# Substitutions in an antibody against ribosomal protein L38e

The starting design is an antibody Fv that sits across a helix of its target, the archaeal 50S ribosomal protein L38e. All structures and binding outcomes here come from computation, not measurement.

Target: MPIEIHSKEEFLKIAERATECRVKRLKNVVKLKLRTKKYLYTLKVKPEEADEILRNIKVKVVEV

Starting design: VH: EVQLVESGGGLVQPGGSLRLSCAASGFTDNYGYFHWVRQAPGKGLEWVASISLSTGTTSYADSVKGRFTISADTSKNTAYLQMNSLRAEDTAVYYCARETLGSSSSSGGRYRDYWGQGTLVTVSS VL: DIQMTQSPSSLSASVGDRVTITCRASQSIYNALAWYQQKPGKAPKLLIYSADVLQSGVPSRFSGSRSGTDFTLTISSLQPEDFATYYCQQLYKFPFTFGQGTKVEIK

Computed backbone of the complex, before any changes:
């Protein structure tokens, strides 16, 4: 089940149990997707916020 | 080879101004951040300012807000720190640092930072 | 602002000793913590990012761990080149505050 989340704080918490992060860069928004055992989580952020978040995660990152 | 070279330090009187430069070479992209970090003689590290290379968004330590301005010229891969209304407590070695993010998630491979050797700013009568 | 309380401020140790340095964050920073080594007259060198991920080229005797808001840098068997000052830094939100540092000296 895909789940949309709305904060950097929740994203970083979920990233602790994720196995992969997928990054889709669109015109004015970046979609960050975390795969966990049970769910896929999606966060939509501005490009500058995406860079801040990606600095602080250790899971595999794939650009799509 | 990746290098960061700071310049512009020196001796200045209280209330004066200096402009520091951080020239980066060996980078092939304009992503990530430049940071300025300072260290007063015999003291610890203090984060001063950051600028996003992708957006130009800036952030400052409270101790320098309103007096210091960070900027970047992405065509020259160079960051600047304009320091106004300098005070004795601003005396420090100023390091620039540049971070980049790789696409790999292998152990130790994704995040990299690079530091210059620092430039000394002395604020004294 | 997030305060980083680092301890001890200094310690004396012998080559071969196990050394432990701690930082406590004043609030949750998740895993957004880096450890740096600095030798006199040199810029800091990144050892560990994201609390426990060893930077490329850093010896495996260095490790990091997290328990809640408490973070630990461990050197499993101290070597002569490890006598330096160590800093933690939180990278969760601006301002990106450092701990005050821990000087590791020869006993």
């Amino acid at each position: 089940m895909p789940i949309e989340i709305h904060s950097k704080e929740e994203f970083l918490k979920i990233a602790e149990r994720a196995t992969e992060c997928r990054v889709k860069r669109l015109k004015n928004v970046v979609k960050l997707k975390l795969r966990t055992k049970k769910y896929l989580y999606t966060l939509k952020v501005k490009p500058e916020e995406a860079d801040e978040i990606l600095r602080n995660i250790k899971v595999k990152v794939v650009e799509v | 080879e990746v290098q960061l070279v700071e310049s512009g330090g020196g001796l200045v009187q209280p209330g004066g101004s200096l402009r520091l430069s951080c020239a980066a070479s060996g980078f092939t992209d304009n992503y990530g951040y430049f940071h300025w970090v300072r260290q007063a003689p015999g003291k610890g590290l203090e984060w001063v300012a950051s600028i996003s290379l992708s957006t130009g968004t800036t952030s400052y330590a409270d101790s320098v807000k309103g007096r210091f301005t960070i900027s970047a010229d992405t065509s020259k891969n160079t960051a600047y720190l304009q320091m106004n209304s300098l005070r004795a407590e601003d005396t420090a070695v100023y390091y620039c640092a540049r971070e980049t993010l790789g696409s790999s998630s292998s152990s130790g491979g994704r995040y990299r930072d690079y530091w210059g050797q620092g430039t000394l700013v002395t604020v004294s009568s | 602002d997030i305060q980083m309380t680092q301890s001890p401020s200094s310690l004396s140790a012998s080559v071969g000793d196990r050394v432990t340095i701690t930082c406590r964050a004043s609030q949750s920073i998740y895993n957004a913590l880096a450890w740096y080594q600095q030798k006199p007259g040199k810029a800091p060198k990144l050892l560990i990012y994201s609390a426990d991920v060893l930077q490329s080229g850093v010896p495996s005797r260095f490790s990091g761990s997290r328990s809640g808001t408490d973070f630990t840098l461990t050197i499993s068997s101290l070597q002569p080149e490890d006598f330096a000052t160590y800093y933690c830094q939180q990278l969760y939100k601006f301002p990106f505050t450092f701990g005050q540092g821990t000087k590791v000296e020869i006993k």

Numbering is sequential along each chain. Binder residues are marked VH or VL; all others belong to the target.

VH contacts the helix at D51, E52, L54 and R55, with VH E99 forming a salt bridge to R55. VL meets N56, the loop residue K58 and a stretch from K8 to E16. Each variant is compared with the reference, the best design so far.

## VL F94V

Problem: VL F94, in CDR-L3, only grazes target E52. What does valine do here?

Solution: Predicted binding is unchanged. Valine makes no lasting contact, so the ring probably contributes little. The reference stays.

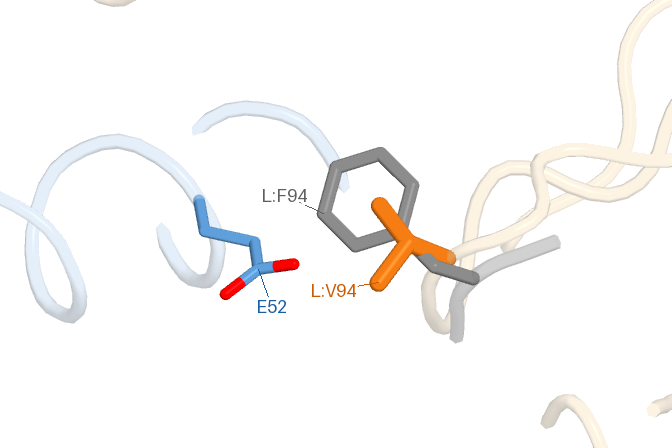
VL F94V beside target E52, with the old side chain gray, the new one orange and target residues blue. These views use one predicted model apiece and draw its polar contacts as dashes; only those that persist from model to model count as bonds in the text.

## VL A32T

Problem: VL A32, in CDR-L1, rests against target N56. How does threonine compare?

Solution: Predicted affinity is about the same, and the reference stands. Threonine adds a hydrogen bond to N56, which may merely replace one with water.

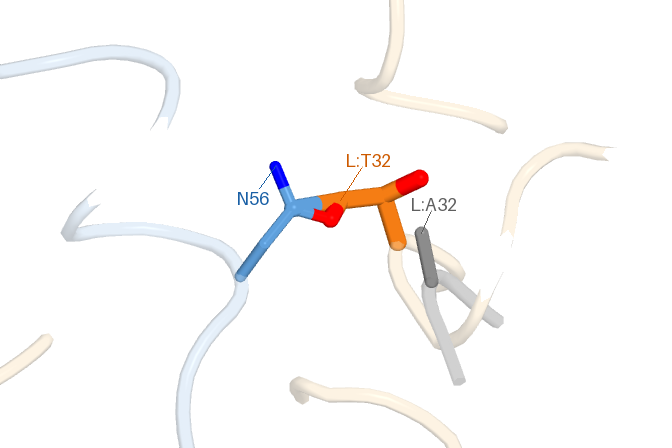
VL A32T with target N56.

## VH Y33K

Problem: VH Y33, in CDR-H1, touches and hydrogen-bonds to target E52. What happens with lysine?

Solution: The prediction is level, so tyrosine stays. Lysine forms a salt bridge with E52, but VH S54 loses its bond to D51, perhaps offsetting the gain.

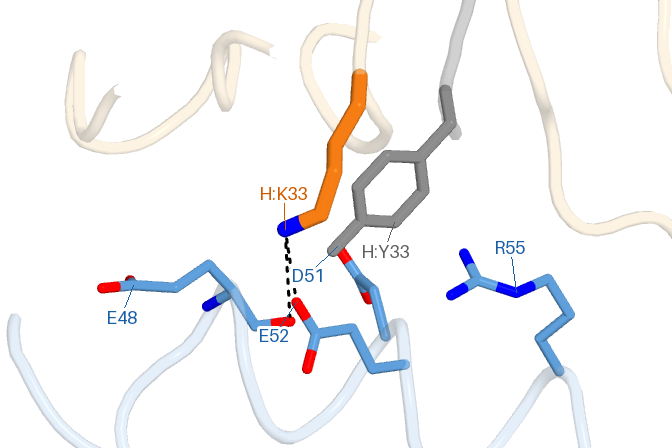
VH Y33K with target E48, D51, E52 and R55.

## VL S50G/D52L

Problem: In CDR-L2, VL S50 touches target K58 and VL D52 forms a salt bridge with it. How do glycine and leucine fare together?

Solution: Predicted binding is unchanged, and neither is kept. Glycine makes only glancing contact, while leucine lies against K58. The salt bridge seems dispensable in this combination.

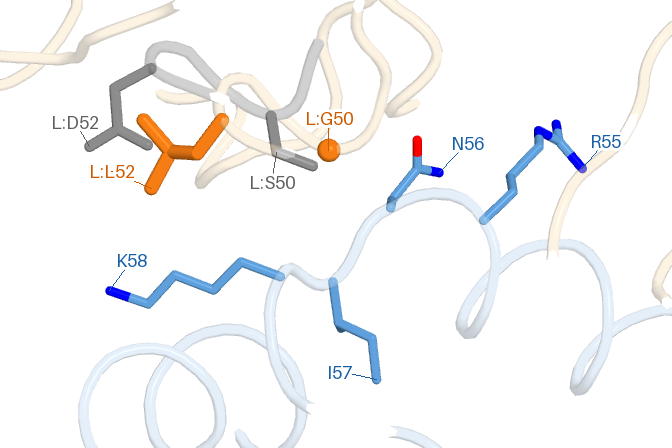
VL S50G/D52L with target R55, N56, I57 and K58.

## VL L91S

Problem: The backbone of VL L91, in CDR-L3, hydrogen-bonds to target N56. Does serine change anything?

Solution: The variant ties in the prediction and is not adopted. Serine's backbone bonds to R55 and N56, suggesting that the side chain matters little.

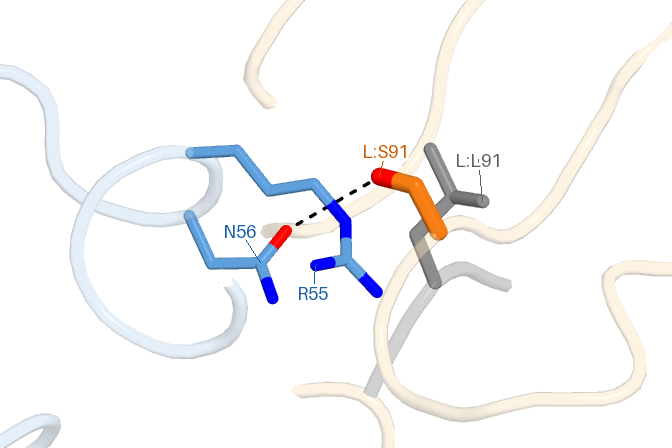
VL L91S with target R55 and N56.

## VL A32D/Y92V

Problem: VL A32 touches target N56. VL Y92, in CDR-L3, lies against K8 and L12 and hydrogen-bonds to K8 and E9. What follows from aspartate and valine?

Solution: Predicted binding is reduced, and both are dropped. The variant cannot be placed reliably, so its contacts are unknown and neither substitution can be singled out.

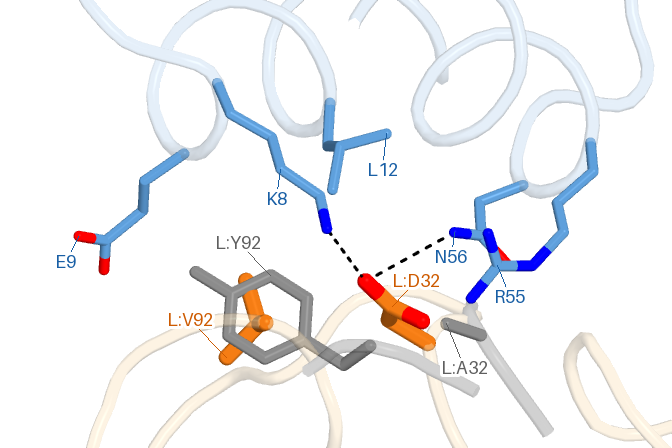
VL A32D/Y92V with target K8, E9, L12, R55 and N56.

## VH T55D

Problem: VH T55, in CDR-H2, leans on target E48. How does aspartate fare?

Solution: Predicted affinity holds steady, and threonine remains. Aspartate touches P47 and E48 and bonds to the E48 backbone, which may compensate for bringing like charges together.

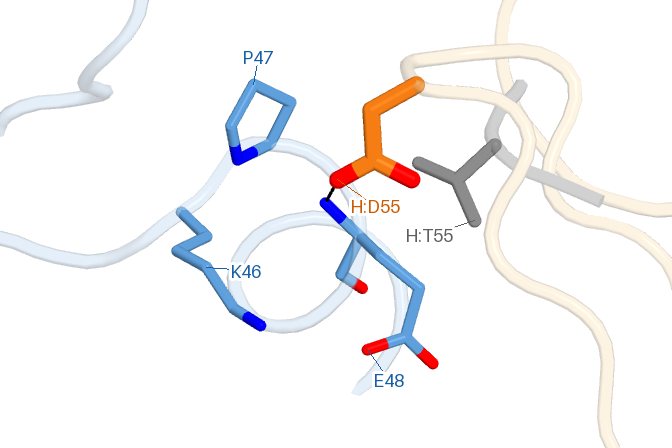
VH T55D with target K46, P47 and E48.

## VH S54Q/S105N

Problem: VH S54, in CDR-H2, hydrogen-bonds to target D51, while VH S105, in CDR-H3, has no lasting contact. What do glutamine and asparagine bring?

Solution: Predicted binding is improved, making this the reference. Glutamine bonds to R25 and touches P47, asparagine meets V62, and VH Y33 now bonds to D51. The longer side chains plausibly widen the interface, though their separate shares are unknown.

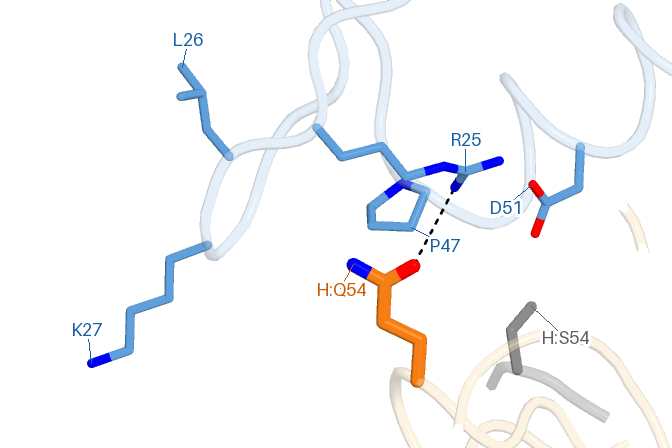
VH S54Q with target R25, L26, K27, P47 and D51.

## VH T55R

Problem: VH T55 now touches target P47 and E48 and hydrogen-bonds to E48. Does arginine suit this spot?

Solution: The variant is predicted to bind worse and is discarded. No dependable pose emerges. Arginine could complement E48, but may be too long for a site that accepts threonine and aspartate.

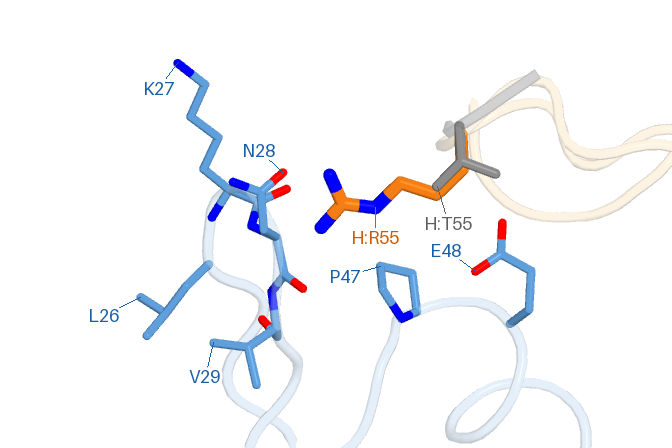
VH T55R, laid onto the reference pose, with target L26, K27, N28, V29, P47 and E48.

## VH S52K

Problem: VH S52, in CDR-H2, just brushes target E48. What is the effect of lysine?

Solution: Predicted affinity is lower, so serine stays. Lysine touches E48 and forms a salt bridge with D51, but VH Y33 loses D51 and VH Q54 loses its bond to R25. The new pairing apparently displaces more useful ones.

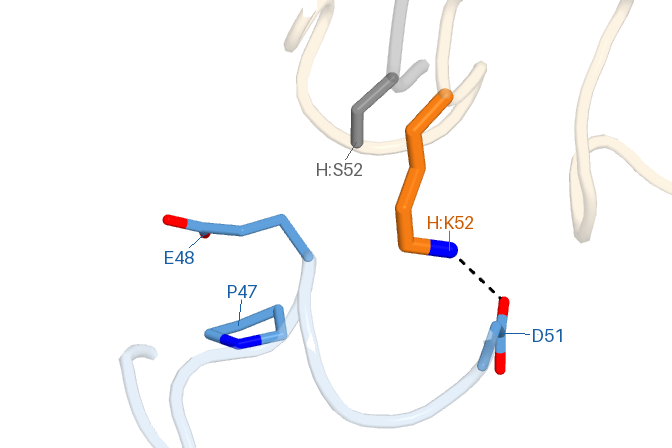
VH S52K with target P47, E48 and D51.

## VH S103G

Problem: VH S103, in CDR-H3, rests against target E63. What happens with glycine?

Solution: This variant comes out ahead in the prediction and becomes the reference. VH G103 forms backbone-to-backbone hydrogen bonds with V61 and E63, and VH G109 does so with V61. This sheet-like pairing with a target strand probably explains the gain.

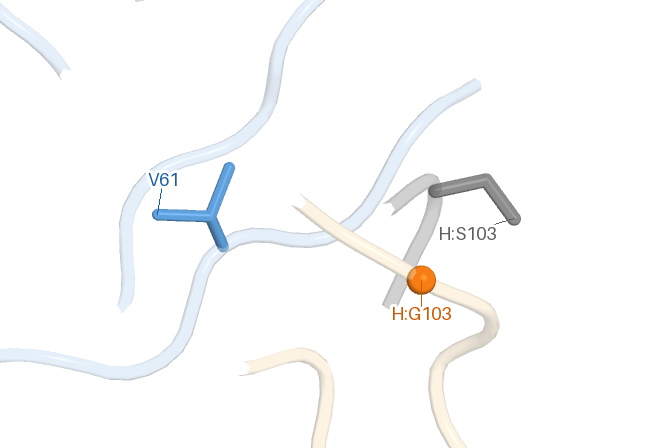
VH S103G with target V61, the old binder laid onto the new pose.

## VL Y92S

Problem: VL Y92 now hydrogen-bonds to target K8 and touches E52. How does serine compare?

Solution: Predicted affinity is higher, and the substitution is carried forward. Serine scarcely reaches E52, but VL N31 gains a bond to the N56 backbone. Removing the ring may let CDR-L1 settle against the helix end.

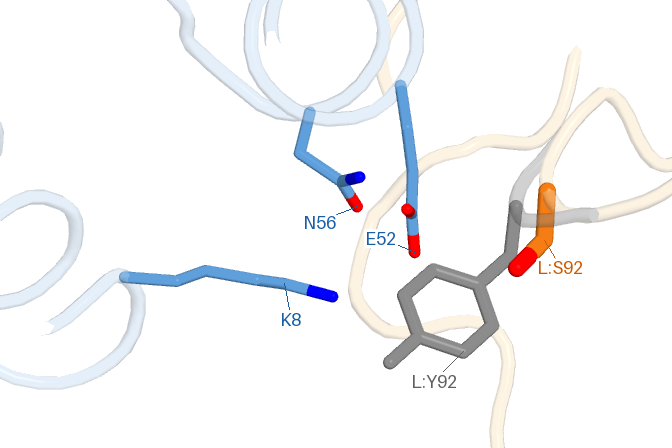
VL Y92S with target K8, E52 and N56.

## VH G103S

Problem: VH G103 pairs with the backbone of target V61 and E63. What does restoring serine do?

Solution: Predicted binding is unchanged, and the reference keeps glycine. Serine makes the same backbone bonds, so the pairing does not require glycine here. The contacts leave open why it was absent with serine earlier.

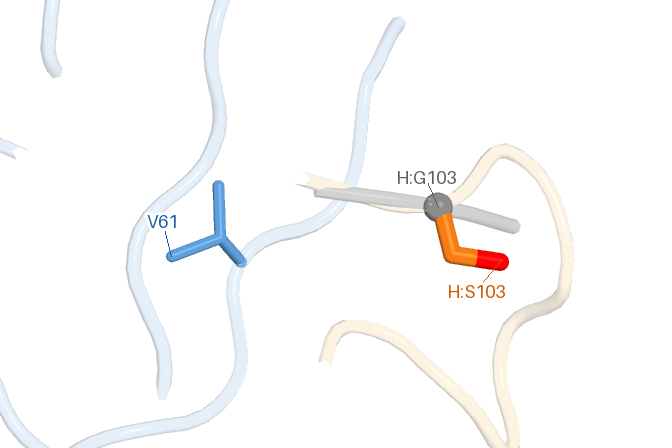
VH G103S with target V61.

## VL S50Y

Problem: VL S50 now hydrogen-bonds to the backbone of target R55 and I57. How does tyrosine fare?

Solution: Predicted binding is sharply reduced, and serine is retained. Tyrosine spreads over R55 through K58 and bonds to I57, but VL N31 loses its bond to the N56 backbone, and VH Q54 loses L26 and P47. Since glycine was tolerated earlier, bulk probably wedges the binder out of position.

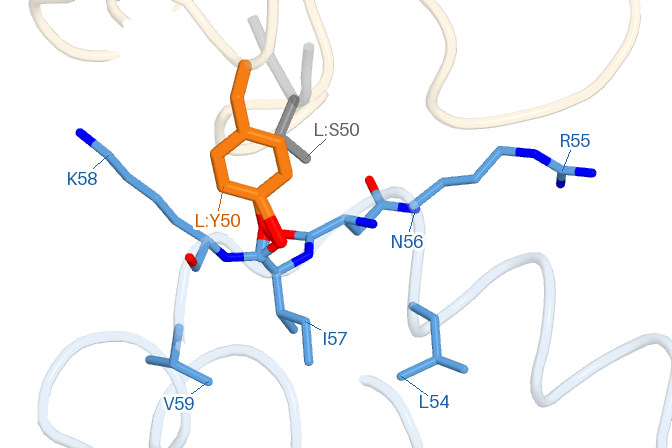
VL S50Y with target L54, R55, N56, I57, K58 and V59.

## VH R110N / VL S92F

Problem: VH R110, in CDR-H3, no longer has a lasting target contact, and VL S92 skims target E52. What do asparagine and phenylalanine do together?

Solution: The variant comes out far behind in the prediction and is set aside. Asparagine makes no steady contact, phenylalanine grazes K8, E52 and N56, and CDR-H3 loses its backbone pairing with V61 and E63. That loss is the likely cause, but either substitution could trigger it.

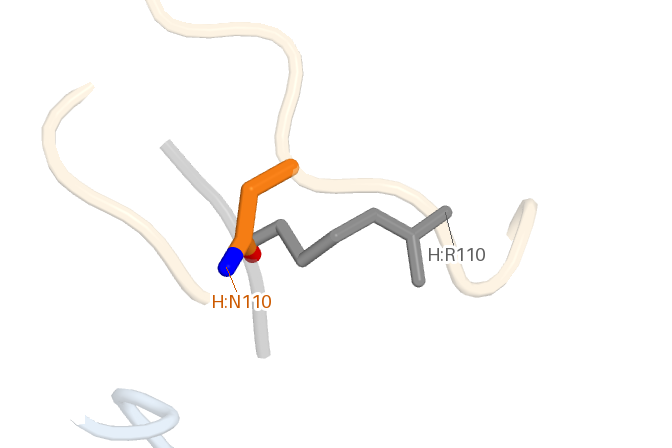
VH R110N, with no target residue close enough to be drawn.

## The resulting design

The best design carries VH S54Q/S103G/S105N and VL Y92S. It is predicted to bind far better than the start, with a confidently modelled interface.

Final design: VH: EVQLVESGGGLVQPGGSLRLSCAASGFTDNYGYFHWVRQAPGKGLEWVASISLQTGTTSYADSVKGRFTISADTSKNTAYLQMNSLRAEDTAVYYCARETLGGSNSSGGRYRDYWGQGTLVTVSS VL: DIQMTQSPSSLSASVGDRVTITCRASQSIYNALAWYQQKPGKAPKLLIYSADVLQSGVPSRFSGSRSGTDFTLTISSLQPEDFATYYCQQLSKFPFTFGQGTKVEIK

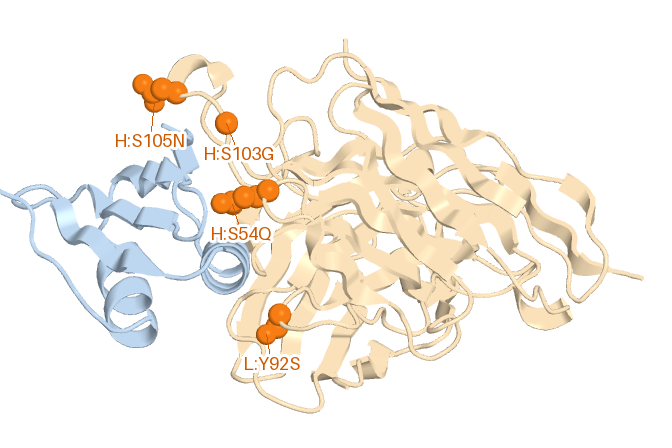
The whole final complex, with the target pale blue, the binder pale orange and side chains that differ from the start as orange spheres.

## What this target wants

The predictions favor a binder that grips the helix and pairs with the strand beyond it. On the helix, an acidic VH E99 meets R55, a hydrophobic VH L101 covers D51, L54 and R55, and the aromatic VH Y33 bonds to D51. On the strand, VH 103 and VH G109 pair with the target backbone, with glycine or serine serving at VH 103. Polar amides at VH 54 and VH 105, favored as a pair, reach R25 and K60.

Around N56 and I57, the predictions favor backbone hydrogen bonds from VL N31, VL A32 and VL S50, with small side chains at VL 50 and VL 92. They disfavor tyrosine at VL 50, long basic side chains at VH 52 and VH 55, and the combinations VL A32D/Y92V and VH R110N / VL S92F. Adding a salt bridge or more contact area does not by itself raise predicted affinity, especially when neighboring hydrogen bonds are lost.